Client: The target is an HxlR family transcriptional regulator from Alphaproteobacteria: MLDIKPDPYAALCPSRQIIAVIGDKWSLLIIPLLLDGPMRNAELMRAIEGISQKMLTQTLKRLEDYNLVTRRDYGEVPPRVDYRLSPLGHSLAAVISSLDNWVIENFEDMTRKQSHA

The starting binder is a nanobody: EVQLVESGGGLVQAGGSLRLFCAASGFSIRISYMAWLRQAPGKRREWVALINRNGNAGYAKSVKDRFTISRDNAKNTVSLQMNSLKPEDTAIYFCAKVGLLFGRGDESWGQGTQVTVSS

Backbone model:
Amino acid sequence: MLDIKPDPYAALCPSRQIIAVIGDKWSLLIIPLLLDGPMRNAELMRAIEGISQKMLTQTLKRLEDYNLVTRRDYGEVPPRVDYRLSPLGHSLAAVISSLDNWVIENFEDMTRKQSHA
Amino acid sequence: EVQLVESGGGLVQAGGSLRLFCAASGFSIRISYMAWLRQAPGKRREWVALINRNGNAGYAKSVKDRFTISRDNAKNTVSLQMNSLKPEDTAIYFCAKVGLLFGRGDESWGQGTQVTVSS
Repeated sequence: MLDIKPDPYAALCPSRQIIAVIGDKWSLLIIPLLLDGPMRNAELMRAIEGISQKMLTQTLKRLEDYNLVTRRDYGEVPPRVDYRLSPLGHSLAAVISSLDNWVIENFEDMTRKQSHA
Repeated sequence: EVQLVESGGGLVQAGGSLRLFCAASGFSIRISYMAWLRQAPGKRREWVALINRNGNAGYAKSVKDRFTISRDNAKNTVSLQMNSLKPEDTAIYFCAKVGLLFGRGDESWGQGTQVTVSS
């Protein structure tokens, strides 16, 4: 828990905002994708089947606002911009990796009911 | 458009080995769990192996310790090494993109590659 304790009047509690961010499916795809290095918008669009340009832009902005992703504008003509994980983003990627491994460890048990039909 | 193209199938003697390959396009496999499924004549398609984004893998009981799933994110390929093959491994093998996030129907698989194991 962050040092800010839960308070029904503190709608901006960072833990609520972070849970909303990582509960977004596009964030769960973008964060691990950036583990291998910076990527430009077009590269992210090509890597993520089904994401719209609007959704990618909104998600990247949200991730940047929470200091999970850093946007770098190289100041070039034509414009060159890429996105990379911040140190905080790297630590969150480790949490997502742990969830991925939990899924593998429990996959058979999670599907047991469906296969028993 | 997501495409998955399997290759490497063929006829092999029982006890032999075979390596299947899957070339993916239209997305980066880096963001996805990948899987191999198989379907024997007259049977339902069944799960064979699953590999997460970190490269950790799970296997159906019938193939555990004999089959190994691997991923190569740089080449956007997945492979299945099959050792100690048995006649009951005879099936069409399909590479699959697993629609893992939030239960959406975004699973995709290829046309499959035939593996036949003779006695």

How does it sit, numbering each chain sequentially rather than by an antibody scheme?

Consultant: All structures and binding effects here are computed predictions, with no experimental measurements behind them. The nanobody's CDR1 loop covers target L29, L33 and I48 and reaches target D36 and D100. CDR2 hydrogen-bonds with target S97, D100 and N101 and rests against I104 and F107 on the same helical stretch. CDR3 touches target L28.

Client: The first candidate has two CDR2 substitutions, L50R and G58Y. Binder L50 lies against target I104 and F107, while G58 grazes that isoleucine. Is predicted binding up, down or flat?

Consultant: Far down, and the nanobody can't be placed with confidence. A charge beside this hydrophobic patch could be responsible, as could a bulky ring replacing glycine. The starting sequence remains the working design.

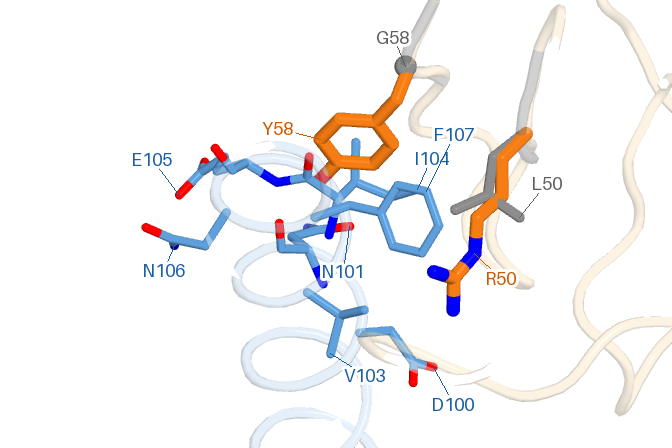
L50R and G58Y laid onto the earlier pose near target I104 and F107, with old side chains gray, new ones orange and target residues blue. Throughout, dashed lines are the polar contacts of just the one model drawn; the text goes by what most predictions agree on, which may be fewer bonds.

Client: Next come R30Q in CDR1 and F102W in CDR3. R30 touches target L33 and forms a salt bridge with target D36; F102 has no stable partner. Is this a predicted improvement or a regression?

Consultant: A regression. Q30 still meets target L33 but loses the salt bridge, and W102 only brushes target V103. The missing charge pair is a plausible cause, though the two effects can't be separated.

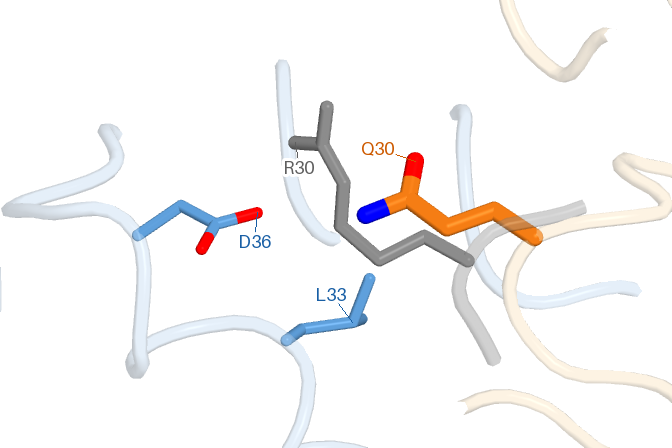
R30Q beside target L33 and D36.

Client: Judge Y33W in CDR1. The tyrosine hydrogen-bonds to both side chain and backbone of target D100 and leans on target V103. Does modelled binding drop?

Consultant: Yes, sharply, and no reliable arrangement emerges. Tryptophan is larger and lacks the hydroxyl, so it probably neither fits the space nor reproduces those bonds.

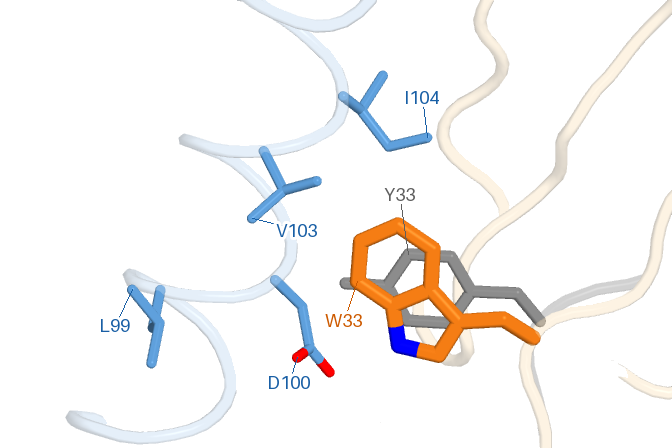
Y33W among target L99, D100, V103 and I104.

Client: Take S28G with L50Y. S28 in CDR1 bonds backbone to backbone with target A47, and L50 covers target I104 and F107. Would the pair be worth keeping?

Consultant: No, predicted binding declines steeply, leaving no trustworthy pose. Glycine may loosen CDR1, or tyrosine may crowd the patch. Both candidates replacing L50 fare badly, but each carries a second substitution.

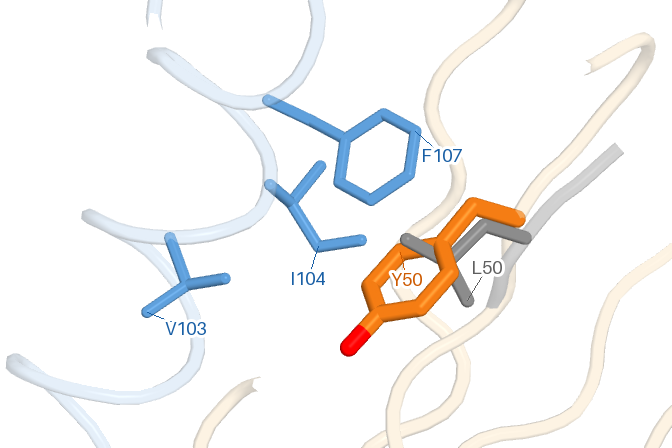
L50Y near target V103, I104 and F107.

Client: D106E changes a CDR3 residue with no lasting target contact. Is computed binding up, down or flat?

Consultant: Flat, so the working design stays. Glutamate finds no partner either, and a slightly longer acid away from the interface probably matters little.

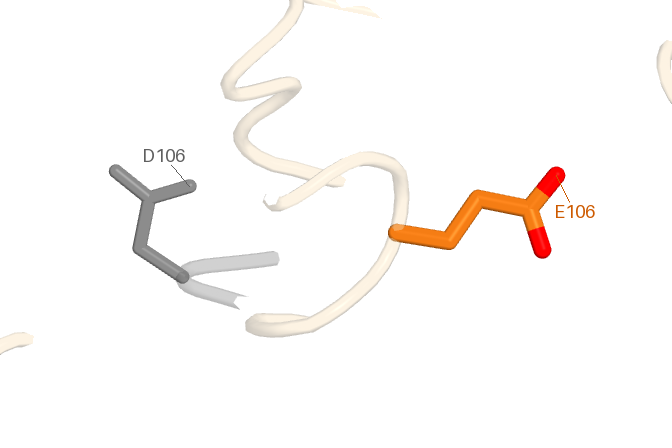
D106E, with the old binder laid onto the new pose and no target residue close enough to draw.

Client: F102E puts an acid in place of that unengaged CDR3 phenylalanine. An expected improvement or a regression?

Consultant: Neither; it performs on par. E102 skims target K25, apparently too lightly for the opposite charges to help.

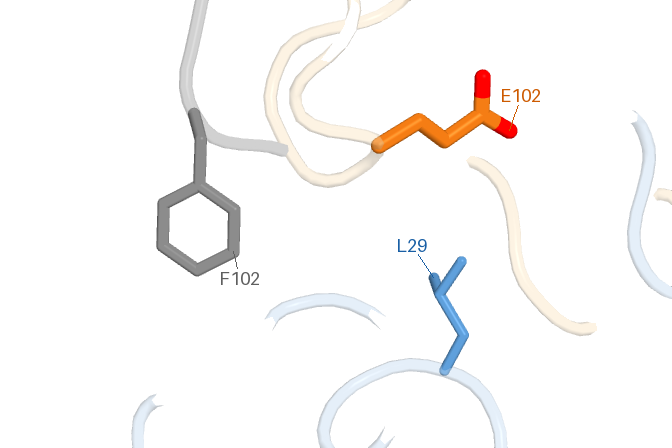
F102E near target L29, with the old binder laid onto the new pose.

Client: Judge G58A, at the CDR2 glycine that just reaches target I104. Does predicted binding drop?

Consultant: No, it climbs, and G58A joins the working design. Alanine nestles against target I104 and F107. Its methyl group probably fills a small hydrophobic gap, one that the earlier tyrosine may overfill.

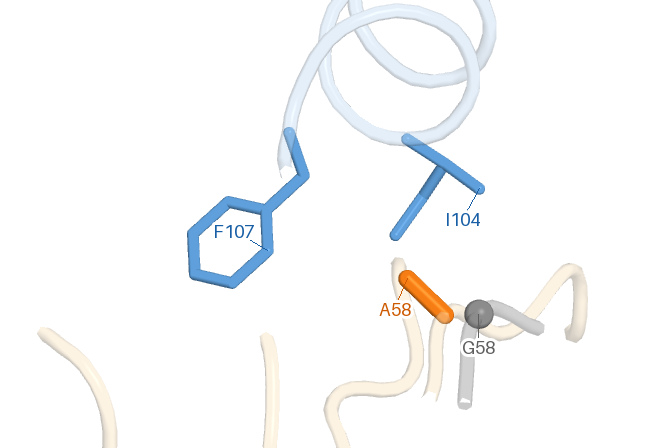
G58A beside target I104 and F107.

Client: On that background, consider I31P in CDR1. The isoleucine contacts target L29, L33 and I48. Would it be worth adopting?

Consultant: No, modelled binding declines. Proline keeps both leucines but loses target I48, and binder L100 parts from target L29. A new salt bridge between binder K97 and target E49 apparently doesn't repay the lost hydrophobic contact.

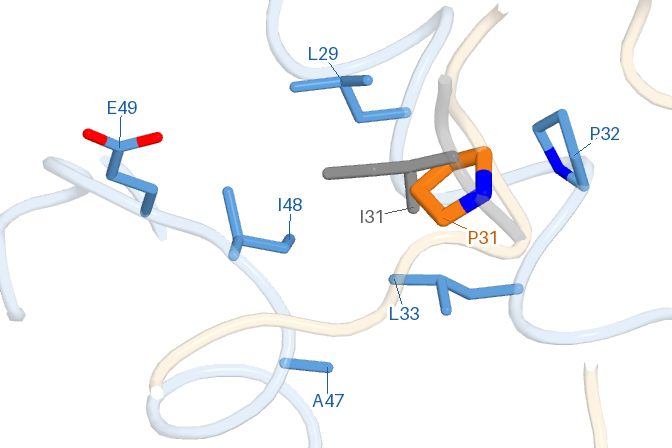
I31P with target L29, L33, I48 and E49.

Client: Now N54G with F102L. N54 in CDR2 hydrogen-bonds to target S97 and N101, while F102 still lacks a regular partner. Up, down or flat in the predictions?

Consultant: Down. G54 loses those bonds, and L102 only grazes target K25. Binder R30 gains a bond to the backbone of target L33, while binder L100 leaves target L29. Removing the asparagine's amide seems the likelier cause, though it isn't isolated.

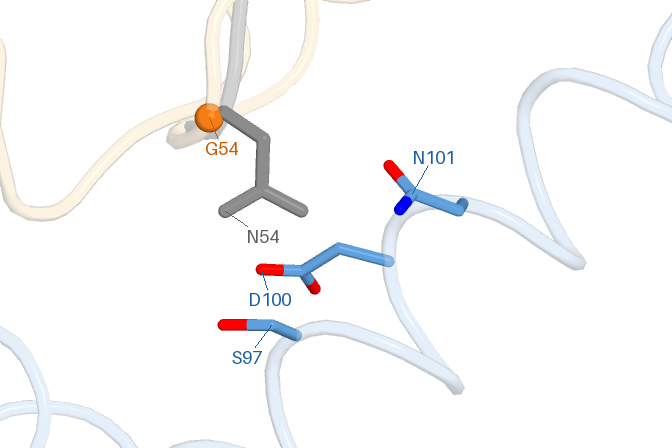
N54G near target S97, D100 and N101.

Client: Another candidate pairs I31P with S32Y in CDR1. I31 touches target L29, L33 and I48; S32 makes no consistent contact. A predicted improvement or a regression?

Consultant: An improvement, and both enter the working design. P31 keeps the two leucines, while Y32 lies against target L29 and hydrogen-bonds to the backbone of target E49. Binder K97 again pairs with that glutamate, and binder R53 settles against target D100. Since I31P alone hurts, the tyrosine makes the difference, probably by combining a hydrophobic ring with a polar tip. Whether it needs the proline is unknown.

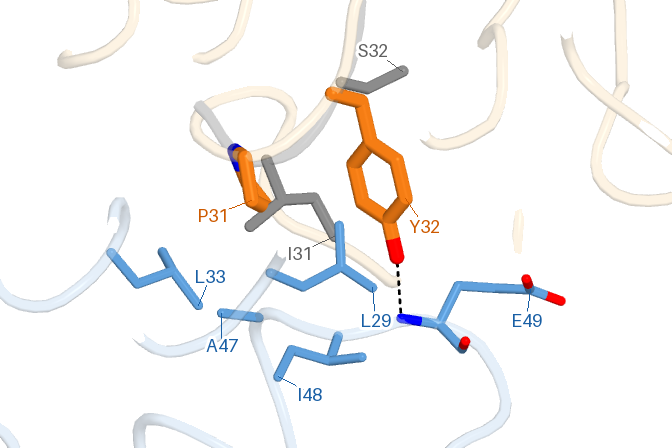
I31P and S32Y with target L29, L33, I48 and E49.

Client: Judge G105R, at a CDR3 glycine that doesn't engage the target. Does expected binding drop?

Consultant: No, it holds steady, and the substitution isn't kept. Arginine finds no lasting contact either, so its charge presumably stays in solvent.

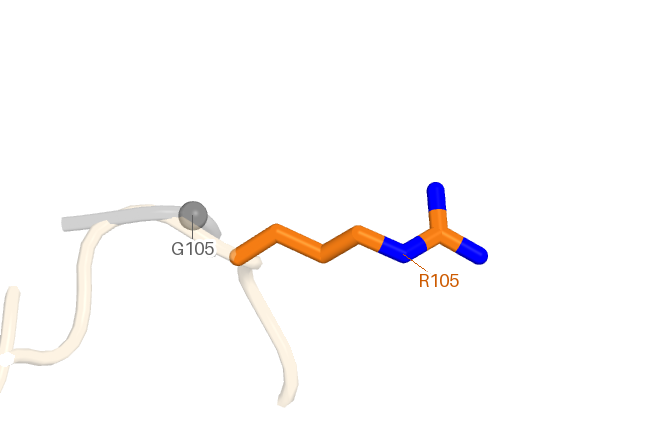
G105R, with no target residue close enough to draw.

Client: What about S28T with Y33N in CDR1? S28 has its backbone bond to target A47; Y33 bonds to target D100 and touches target V103. Worth keeping?

Consultant: No, predicted binding falls a long way. T28 touches target A47 without the bond, N33 loses its hold altogether, and binder N52 no longer rests against target D100. Asparagine may be too short to replace the ring, but threonine could share the blame.

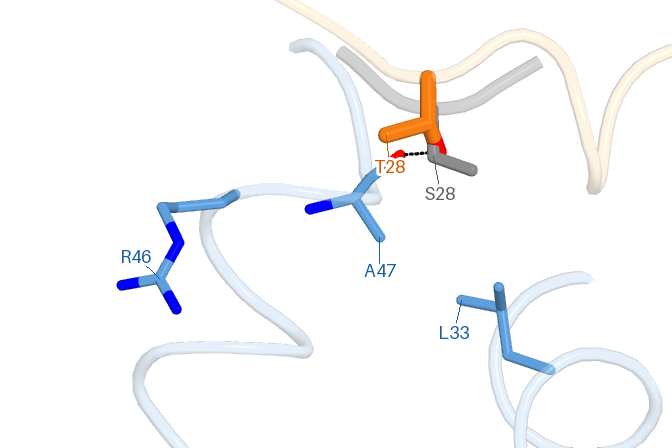
S28T near target L33, R46 and A47.

Client: Then F27Y with L101R. F27 in CDR1 lies against target E49, and L101 in CDR3 now brushes target D100 and V103. Is modelled binding up, down or flat?

Consultant: Flat. Y27 keeps the same contact, and R101 has no stable partner. Preserving the ring and giving up only a marginal contact probably costs little.

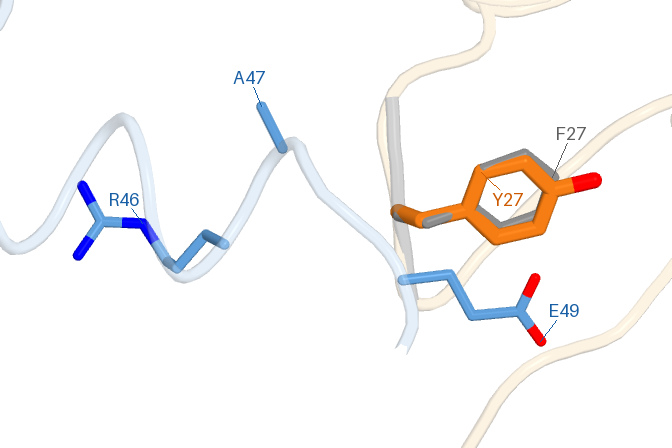
F27Y beside target R46, A47 and E49.

Client: R53M alters a CDR2 arginine that forms a salt bridge with target D100, bonds to the backbone of target L28 and touches target P32. An improvement or a regression?

Consultant: A predicted regression. Methionine merely rests against target D100. Binder Y33 and F102 gain contacts with target I104 and L99, respectively, while binder R30 and N52 lose packing against target D36 and D100. A neutral chain apparently can't replace arginine's polar links.

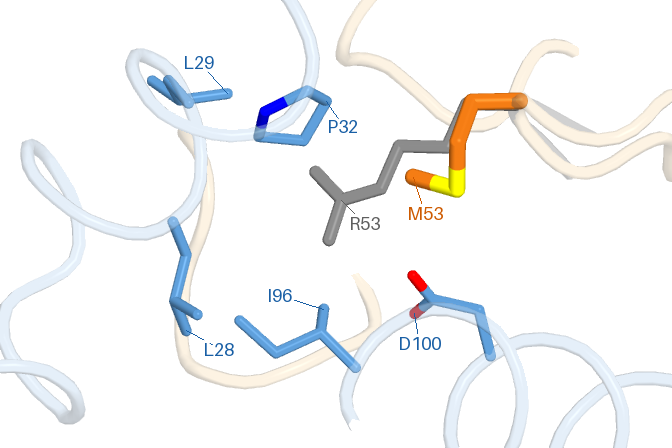
R53M among target L28, P32, I96 and D100.

Client: Judge R53K with F102L. R53 has those same partners, and F102 in this working design lies against target F107. Does computed binding drop?

Consultant: Yes, it drops. Lysine retains the salt bridge and the contact with target P32, but misses the backbone of target L28. L102 gives up target F107 and just skims target V103, while binder R30 loses packing against target D36. Charge alone may not suffice at position 53, although the lost ring could also explain this.

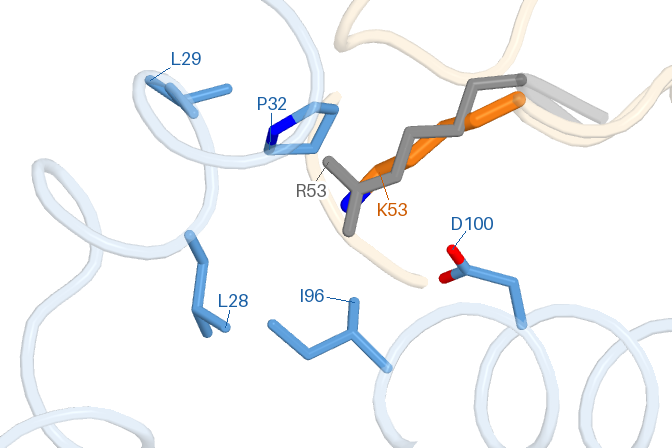
R53K among target L28, P32, I96 and D100.

Client: L101Y replaces the CDR3 leucine that lightly touches target D100 and V103. Would it be worth keeping?

Consultant: Not especially; predicted binding barely changes. Tyrosine bonds to the backbone of target G23 and leans on target K25. The contacts don't explain why that brings no gain.

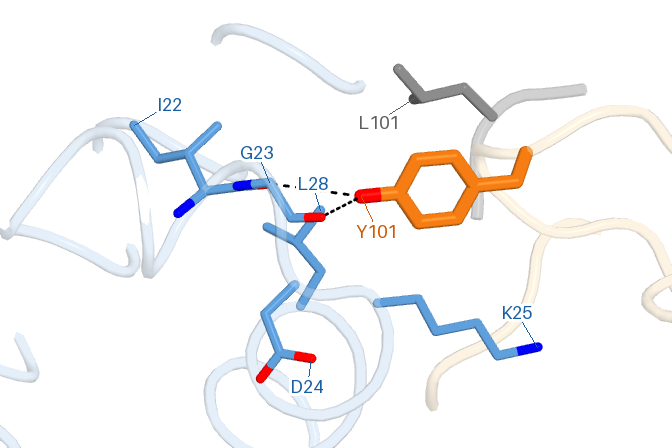
L101Y near target G23 and K25, with the old binder laid onto the new pose.

Client: Next door in CDR3 is L100F. The leucine sits against target K25, L28 and L29. Is expected binding up, down or flat?

Consultant: Flat, even though phenylalanine keeps no consistent contact. That suggests the leucine's contacts contribute little.

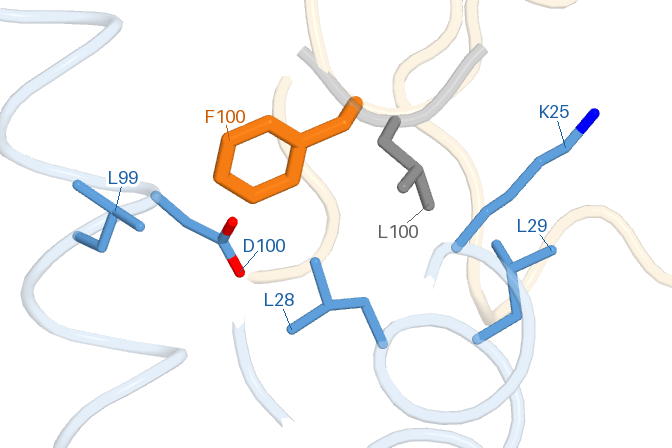
L100F near target K25, L28 and L29.

Client: Suppose L100F comes with N56R. L100 has those same neighbors, and N56 in CDR2 hydrogen-bonds to target N101. A predicted improvement or a regression?

Consultant: Neither; it is on par and isn't adopted. R56 trades the bond for contact with target N101 and I104, and F100 now meets target L28, I96, L99 and D100. Binder R30 gains a bond to the backbone of target P32 but loses packing against target D36. These exchanges may cancel, and the ring's differing contacts in the two candidates suggest its placement is uncertain.

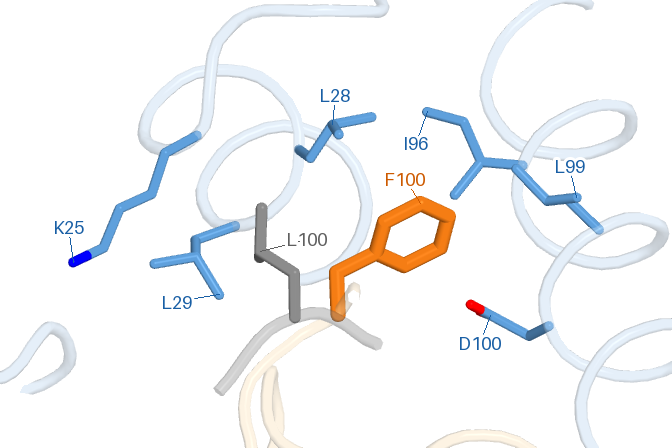
L100F with target L28, I96, L99 and D100.

Client: Which design is best overall?

Consultant: The one carrying I31P, S32Y and G58A: EVQLVESGGGLVQAGGSLRLFCAASGFSIRPYYMAWLRQAPGKRREWVALINRNGNAAYAKSVKDRFTISRDNAKNTVSLQMNSLKPEDTAIYFCAKVGLLFGRGDESWGQGTQVTVSS

Its predicted binding is far better than the starting design's, with moderate confidence in the modelled interface.

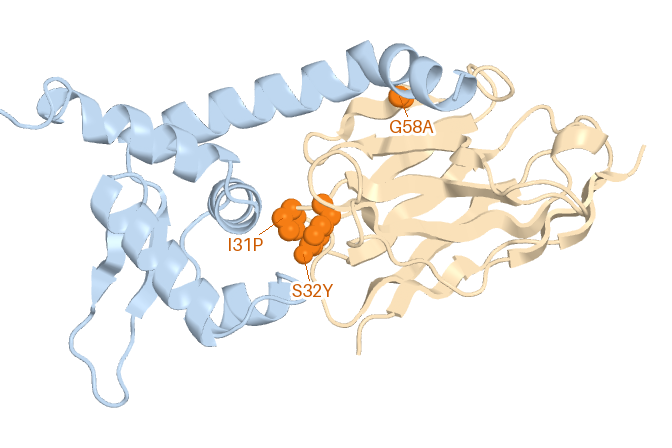
The whole final complex, with the target pale blue, the binder pale orange and the side chains of I31P, S32Y and G58A as orange spheres.

Client: So what does this target want from a binder?

Consultant: The predictions favor a polar center flanked by well-fitted hydrophobic contacts. At the center, they favor binder Y33 and R53 engaging target D100, with binder N52 and N54 hydrogen-bonding around target S97 and N101. On one flank, target I104 and F107 suit modest nonpolar side chains: alanine at binder position 58 and probably leucine at 50. On the other, binder Y32 reaches target L29 and E49, while binder R30 pairs with target D36 and binder S28 bonds to target A47. Support for binder S28, R30, L50 and N54 comes only from paired substitutions, and for N52 only from its contacts.

They disfavor tryptophan at binder position 33, methionine at 53 and proline at 31 without the neighboring tyrosine. Charge or bulk at 50, a short side chain at 33 and loss of the amide at 54 also look risky. Single substitutions at CDR3 positions 100, 101, 102, 105 and 106 change little, so the predictions favor getting size and hydrogen bonding matched in CDR1 and CDR2.